Designing a nanobody against a Caryophanon DUF1934 protein

The target is a DUF1934 domain-containing protein from Caryophanon.

Target sequence: MSNDLGASVNVRLVSTIDYTAGETERIEMWLDGQIVEKNNVKYLRYTEEHESRTITTTIKLAGQQSFIMRKGAVNMRLPLNITQRETGHYNSEAGSIPLWVDTHRLQYTYDNKSQFDVQYDLYVGGQQTGTYTLNLTFTEESS

Starting nanobody, numbered sequentially along the chain: QVQLVESGGGLVQPGRSLRLSCAASGYLGFGFWMAWYRQAPGKQRELVASIILGVITNYADSVKGRFTISRDNGKNTVYLQMNSLKPEDTAVYYCNVEPGAYWGQGTQVTVSS

Modelled complex:
């Protein structure tokens, strides 16, 4: 049966990029999404729509190995692993762009405050582009 | 909601320069892809320049050495500096974030004497 009937959540998303050049970009957003569970692993899923184009983002909420995946009008997979470098990809009109990902912090806590927190370095063509931090804080919708 | 607003187009003489700007709002693309495309009348839209992760740039052969894409880190704005403009550069220029996903309305660039 479908896992698409997971719990609705409001998500506070804070994304920070510390570019190698030294400048910092910070974005804070509120998202409506769903928490789905498969084999005792939770995933956040949310959809963005723009002029009949959709992007579905899926984030595995786990503390050792995780991923950020975006599918639809954009195709991206960013594997996150605290113990080893991973290879991801971003598909563009110029082809598939391989990415190297070094994850420094990856935590999912579910007690009084459900949070997902990850920090990683991202590389293209052997060059680090920056350090990325993503923090998600979850609030279940009561009605 | 993603909104992209291009500006800086206009009519200029051959050999002159223009700087296009694209301000993005509501964009959550994790910093990967920003690009400029152009479309001349009766032609397909073509990639002019792209900037990946704020650092890695690529250019169409027809504009290499004349055009420069850049991003103002922290302002969510991408620029296209167009030097030594030619009549062949006449087109509507579109800002794109995330390939195939979000497009601006376009800004006209006309190079004519």
């Amino acid at each position: 049966m479908s896992n698409d009937l997971g719990a609705s959540v409001n998500v506070r998303l804070v994304s920070t990029i510390d570019y190698t050049a030294g400048e910092t970009e910070r974005i804070e957003m509120w998202l409506d999404g769903q928490i789905v569970e498969k084999n005792n692993v939770k995933y956040l899923r949310y959809t963005e729509e723009h002029e009949s184009r959709t992007i579905t983002t899926t984030i595995k909420l786990a503390g050792q190995q995780s991923f950020i995946m975006r599918k639809g009008a954009v195709n991206m997979r960013l594997p996150l692993n605290i113990t080893q470098r991973e290879t991801g990809h971003y598909n563009s009109e110029a082809g598939s762009i391989p990415l190297w990902v070094d994850t420094h912090r990856l935590q999912y806590t579910y007690d009084n405050k459900s949070q997902f927190d990850v920090q990683y370095d991202l590389y293209v063509g052997g060059q680090q582009t920056g350090t990325y931090t993503l923090n998600l804080t979850f609030t279940e919708e009561s009605s | 909601q993603v909104q992209l607003v291009e500006s800086g187009g206009g009519l200029v003489q051959p050999g002159r320069s223009l700087r296009l700007s694209c301000a993005a709002s509501g964009y959550l693309g994790f910093g990967f892809w920003m690009a400029w495309y152009r479309q001349a009348p009766g032609k397909q839209r073509e990639l002019v320049a792209s900037i990946i992760l704020g650092v890695i740039t690529n250019y169409a052969d027809s504009v290499k050495g004349r055009f420069t894409i850049s991003r103002d880190n922290g302002k969510n704005t991408v620029y296209l500096q167009m030097n030594s403009l030619k009549p062949e550069d006449t087109a509507v220029y579109y800002c794109n974030v995330e390939p195939g996903a979000y497009w601006g309305q376009g800004t006209q660039v006309t190079v004519s004497s």

All structures here are computer models, and all effects on binding are predicted from them rather than measured.

Candidate 1. What does G29V+G31F do in the binder's CDR1? Result: it is predicted to weaken binding. The glycines only graze target R70 and I17, respectively, and the variant cannot be placed reliably. Added bulk may crowd the loop or restrict its backbone. The starting design remains the baseline.

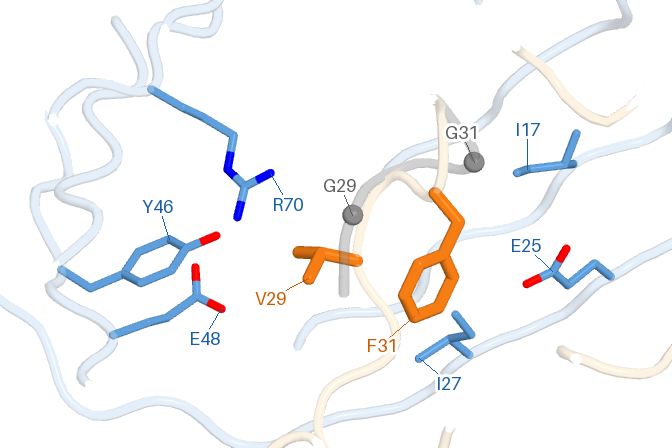
G29V+G31F laid onto the earlier pose near target I17 and R70, with old side chains gray, new ones orange and target residues blue. Throughout, dashed lines are the polar contacts of just the one model drawn; a bond that most other predictions lack is treated as absent in the text.

Candidate 2. How does F30W+Y102L, spanning CDR1 and CDR3, fare? Result: predicted binding weakens. Binder F30 rests against target R70 and L134, and binder Y102 against target H50 and I55. Enlarging one ring and removing the other leaves no dependable pose, and either could be responsible.

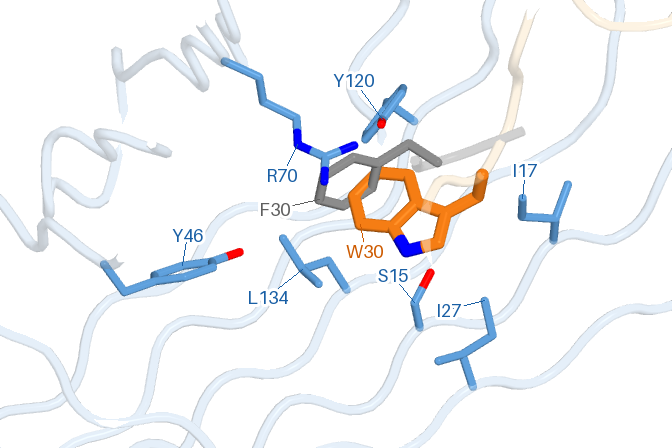
F30W beside target R70 and L134.

Candidate 3. What about I56F+P99R, in CDR2 and CDR3? Result: weaker binding is predicted. Binder I56 touches target V124, while binder P99 meets target Y90 and S92. The variant's placement is uncertain, perhaps because a long, charged arginine fits poorly where compact proline sat.

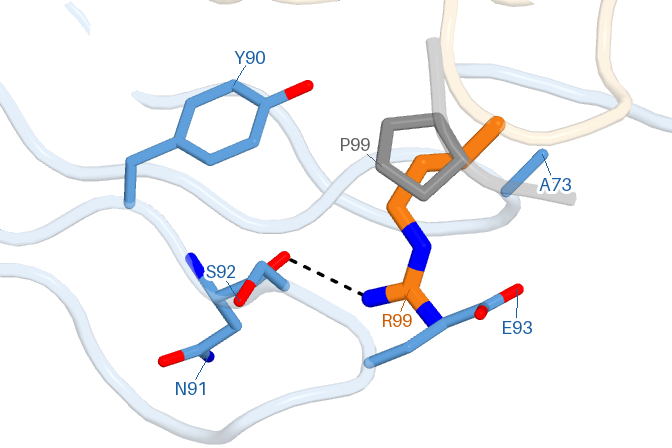
P99R near target Y90 and S92.

Candidate 4. What follows from F32L+G54L, in CDR1 and CDR2? Result: the pair is predicted to weaken binding. Binder F32 nestles among target M76, Y90, L99 and L122, whereas binder G54 has no lasting contact. No clear pose emerges; leucine may underfill that hydrophobic patch, or the loop may need its glycine.

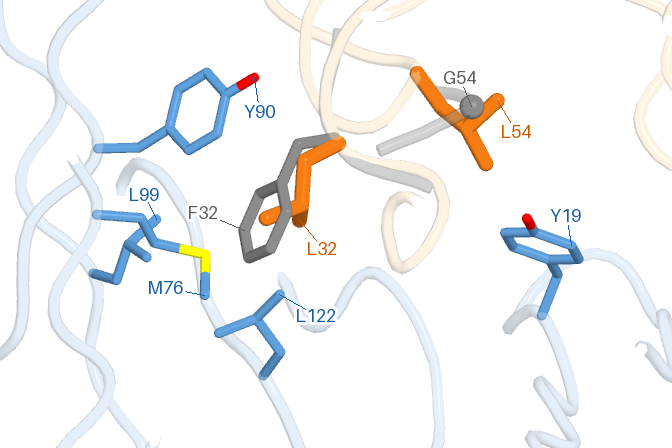
F32L+G54L with target M76, Y90, L99 and L122.

Candidate 5. How does I52F+L53Q+A101L, in CDR2 and CDR3, compare? Result: it is predicted to strengthen binding and becomes the baseline. Binder F52 keeps isoleucine's contact with target I97 and also reaches Y90, L99 and V124. Binder Q53 gives up target V124 but hydrogen-bonds to Y132. Binder L101 settles against target R53, I55 and A73, which alanine only brushed. Fuller packing and the new bond could each contribute.

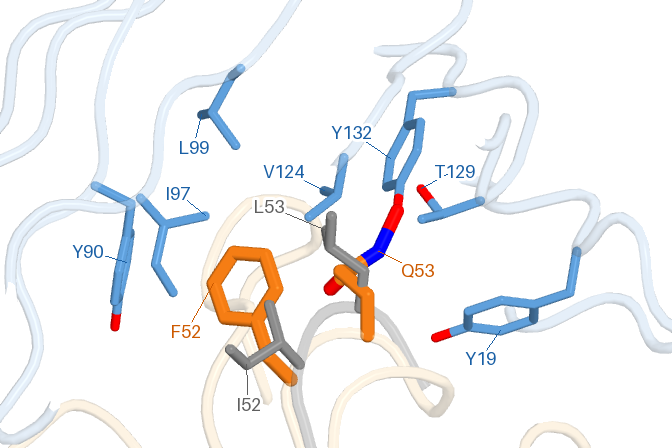
I52F+L53Q among target Y90, I97, L99, V124 and Y132.

Candidate 6. What happens with E98P+Y102W in CDR3? Result: predicted binding weakens sharply. Binder E98 forms a salt bridge with target R70 and a hydrogen bond with Y90, and binder Y102 now hydrogen-bonds to target E48. Proline cannot supply glutamate's interactions, and tryptophan lacks tyrosine's hydroxyl, which may explain why no reliable pose is found.

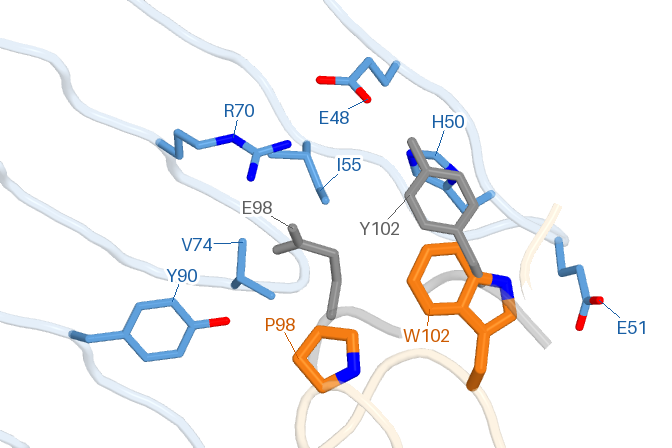
E98P+Y102W near target E48, H50, R70 and Y90.

Candidate 7. Where does G26F+F30L+F52L, in CDR1 and CDR2, lead? Result: it is predicted to weaken binding greatly. Binder G26 skims target I27 and M29, binder F30 contacts target I68, R70, M76 and L134, and binder F52 covers the patch around target I97. The variant has no trustworthy placement, possibly because smaller leucines leave gaps.

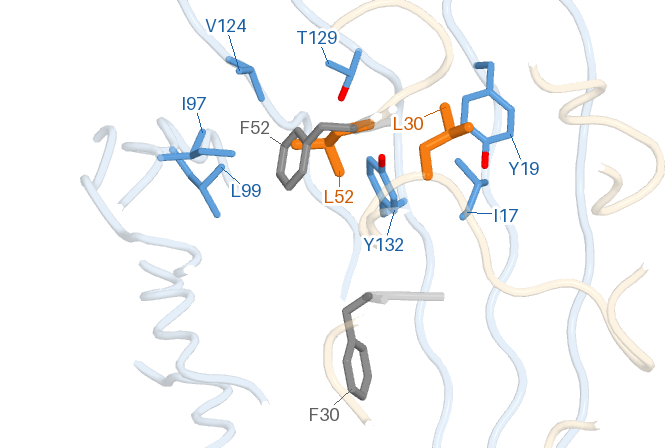
F30L+F52L laid onto the earlier pose near target I17, I97, L99 and V124.

Candidate 8. What comes of W33L+P99G, in CDR1 and CDR3? Result: predicted binding strengthens, making this the baseline. Both old residues lean on target Y90 and S92; binder L33 retains Y90, while G99 makes only glancing contacts. Binder L47 gains target A94 and binder V55 gains target T129, though binder F32 loses much of its packing. The contacts do not clearly explain the gain; smaller side chains may let the loops resettle.

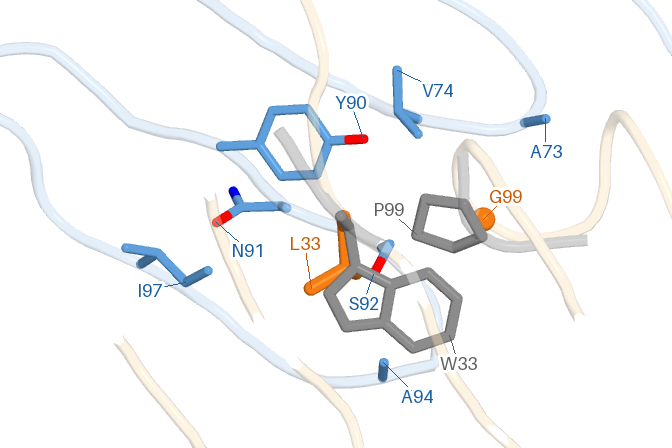
W33L+P99G beside target Y90, S92 and A94.

Candidate 9. What is the effect of F30I+Q53L, in CDR1 and CDR2? Result: much weaker binding is predicted. Binder F30 lies among target I59, I68, R70, M76 and L134, but I30 merely brushes R70. Binder L53 keeps glutamine's neighbours, target L122, T129 and Y132. Emptying the ring's site in this pose is the likelier cause.

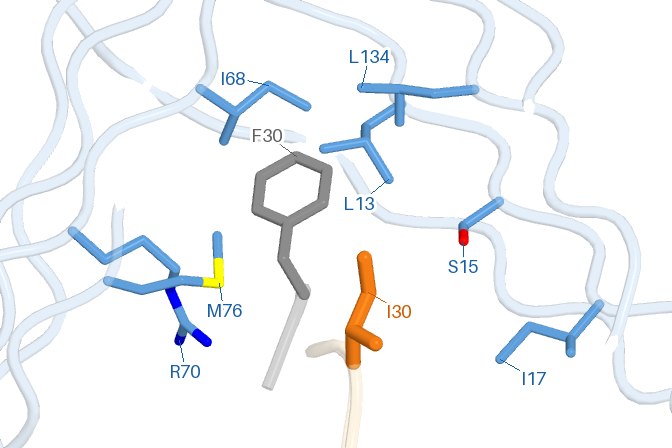
F30I near target I68, R70, M76 and L134.

Candidate 10. And F30N+V55Y, in the same loops? Result: this is predicted to weaken binding substantially. Small, polar binder N30 abandons the ring's largely hydrophobic site and only grazes target I27 and R70. Binder Y55 keeps valine's contact with target T129 but loses Q127, and binder R71 loses its hydrogen bond to target Y19. Lost packing probably contributes.

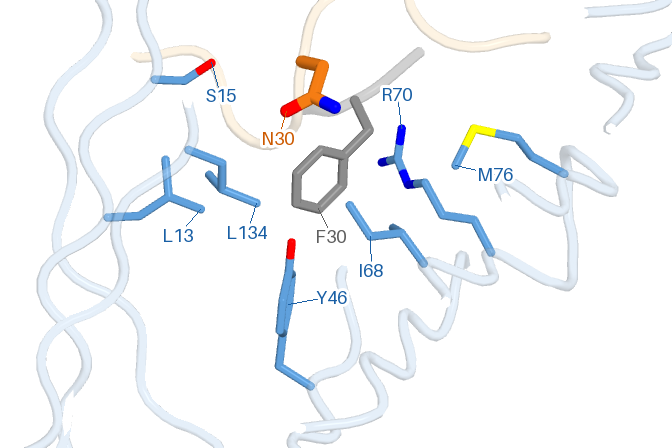
F30N near target I68, R70, M76 and L134.

Candidate 11. How does L33Q+L101E, in CDR1 and CDR3, turn out? Result: predicted binding is far weaker. Binder Q33 keeps target Y90 and adds a hydrogen bond to S92. However, binder E101 retains only target I55, losing leucine's contacts with H50, R53 and T54, including a backbone hydrogen bond to R53. Even beside an arginine, a negative charge seems a poor substitute for nonpolar packing.

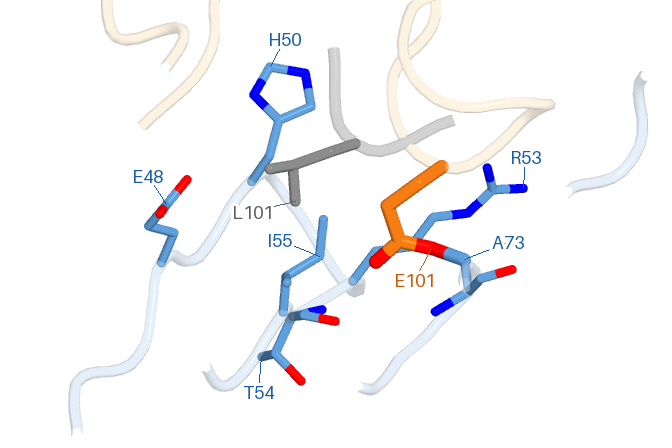
L101E near target H50, R53, T54 and I55.

Candidate 12. What does L28K+G31I do in CDR1? Result: it is predicted to strengthen binding, and the baseline now carries both replacements. Binder L28 has no persistent partner by now, and K28 lightly touches target M29 and E48. Binder I31 loses glycine's faint contacts with target R70 and Y90. The pose shifts: binder Y27 reaches target H50, and binder F30 leaves target I68, M76 and L134 for S15 and T16. Any benefit therefore appears indirect.

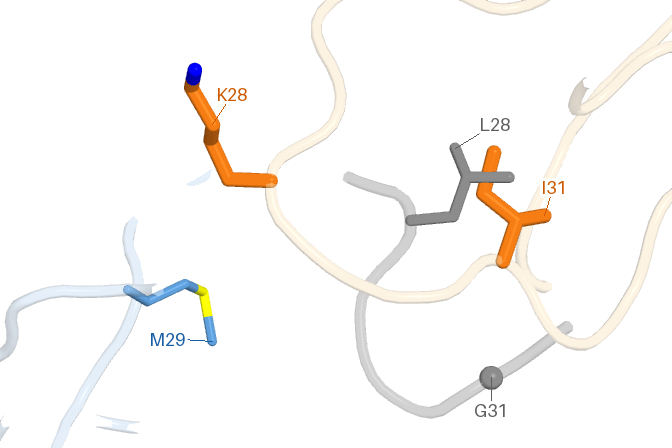
L28K+G31I near target M29, with the old binder laid onto the new pose.

Candidate 13. What about Y27H+Y102H, in CDR1 and CDR3? Result: the pair is predicted to weaken binding. Binder H102 preserves tyrosine's contacts with target H50 and E51, but binder H27 loses target H50 and scarcely reaches E25. The shorter ring at position 27 looks more costly, despite a new hydrogen bond from binder N76 to target E25.

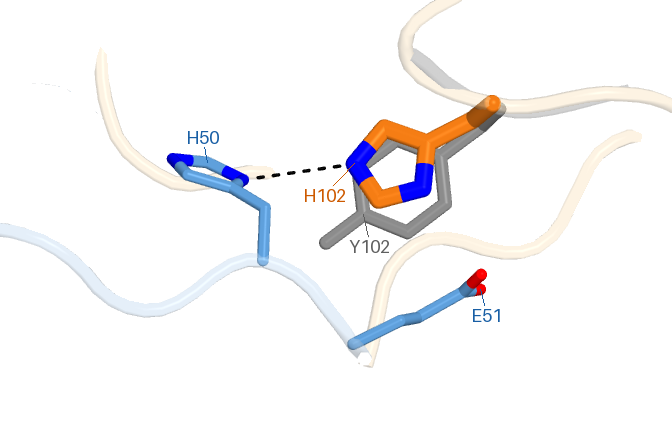
Y102H beside target H50 and E51.

Candidate 14. How does F52R+Q53N fare in CDR2? Result: predicted binding drops steeply, with no credible pose. Arginine would bring a charge to binder F52's hydrophobic site among target Y90, I97, L99 and V124. Asparagine may also be too short to keep binder Q53's hydrogen bond to target Y132.

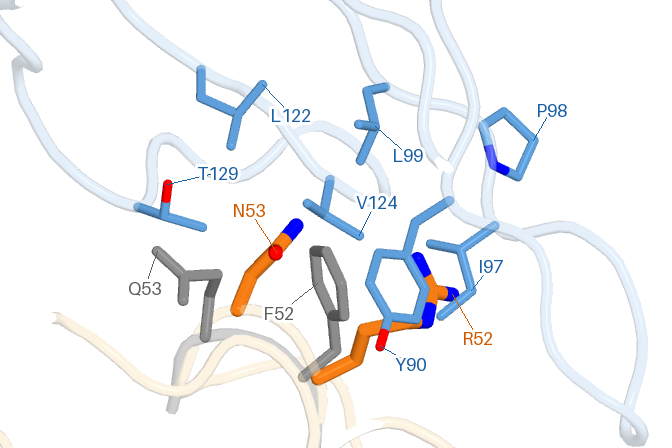
F52R+Q53N laid onto the earlier pose near target Y90, I97, L99, V124 and T129.

Candidate 15. What follows from V55H+L101W, in CDR2 and CDR3? Result: a large weakening of binding is predicted. Binder H55 loses valine's hold on target Q127 and T129. Binder W101 lies against target R53 but loses leucine's contact with H50, and the backbone hydrogen bonds from binder positions 100 and 101 to target R53 disappear. Tryptophan's bulk may displace the loop.

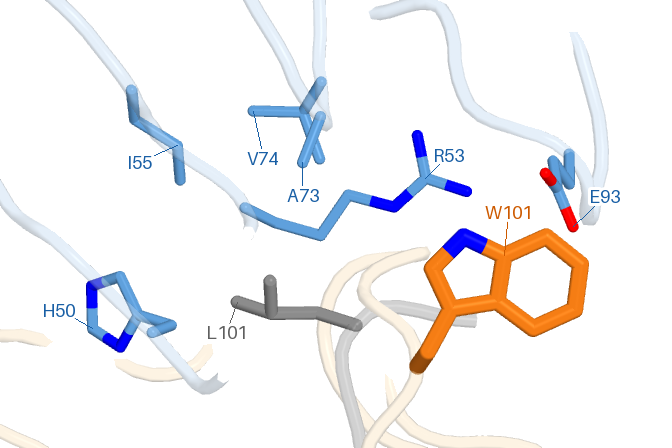
L101W near target H50, R53 and I55.

Candidate 16. What does F30I+I56W do, in CDR1 and CDR2? Result: it is predicted to strengthen binding and becomes the baseline. Binder W56 keeps isoleucine's contact with target V124 and spreads over G95 and I97. Binder I30 retains target S15 and I17 but sheds T16, E25 and I27, while binder Y27 gains a hydrogen bond to target E48. Unlike in candidate 9, the ring has already left its earlier site, so replacing it may cost less, with tryptophan perhaps supplying the gain.

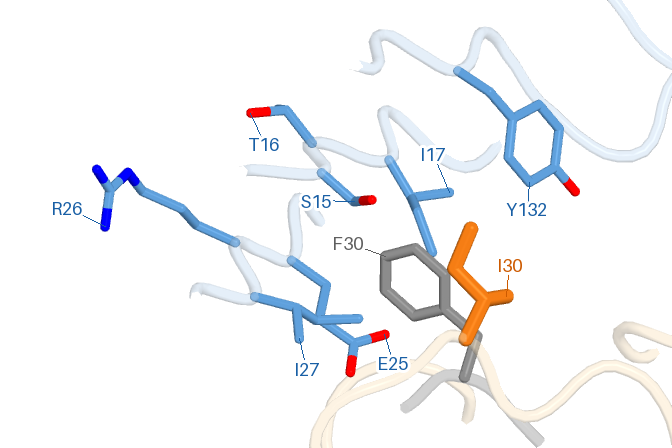
F30I beside target S15, I17 and I27.

Candidate 17. How does I30L+F32Y compare in CDR1? Result: predicted binding weakens. Binder L30 keeps target I17 but trades S15 for I27 and Y132. Binder Y32 keeps target M76 and Y90 but loses L122, and binder Y27 loses its bond to target E48. The added hydroxyl may suit this hydrophobic patch poorly, though neither replacement is tested alone.

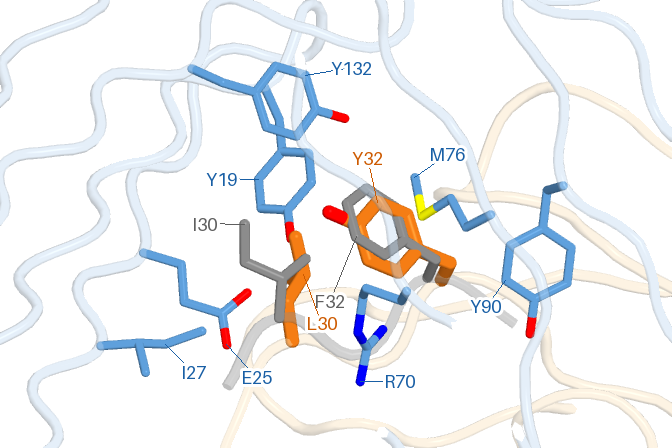
I30L+F32Y near target I27, M76, Y90 and Y132.

The best design is candidate 16, which carries L28K+F30I+G31I+W33L+I52F+L53Q+I56W+P99G+A101L. It is predicted to bind far more strongly than the start, through a confidently modelled interface.

Final sequence: QVQLVESGGGLVQPGRSLRLSCAASGYKGIIFLMAWYRQAPGKQRELVASIFQGVWTNYADSVKGRFTISRDNGKNTVYLQMNSLKPEDTAVYYCNVEGGLYWGQGTQVTVSS

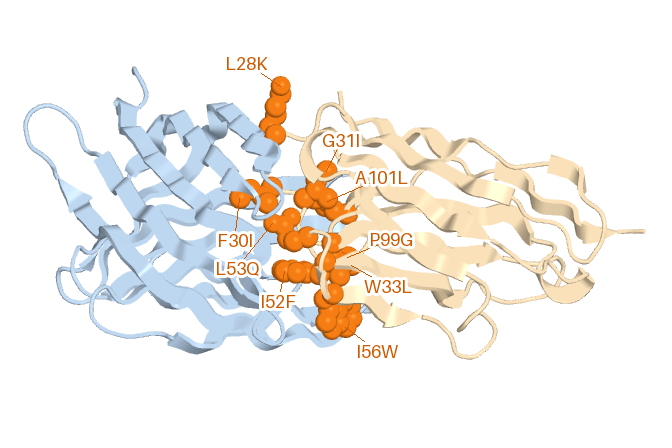
The final complex, with the target pale blue, the binder pale orange and side chains that differ from the start as orange spheres.

The predictions favor hydrophobic coverage of the target's strands around M76, Y90, I97, L99, L122 and V124, supplied by binder F32, F52 and W56, with smaller L33 and G99 nearby. At the margins, they favor binder V55 against target Q127 and T129, and binder L101 against target R53, T54 and I55. Binder position 30 appears to depend on the pose: phenylalanine suits the site near target M76 and L134, while isoleucine is accommodated beside S15 and I17.

The favored polar pairings are binder E98 with target R70 and Y90, binder Q53 with target Y132, binder Y27 with target E48, and the binder's backbone at 100 and 101 with target R53. The predictions argue against charge at binder positions 52, 99 and 101, rings at 55, tryptophan at 101, proline at 98, and leucine or tyrosine at 32. Because replacements always come in combination, each single-position preference remains an inference.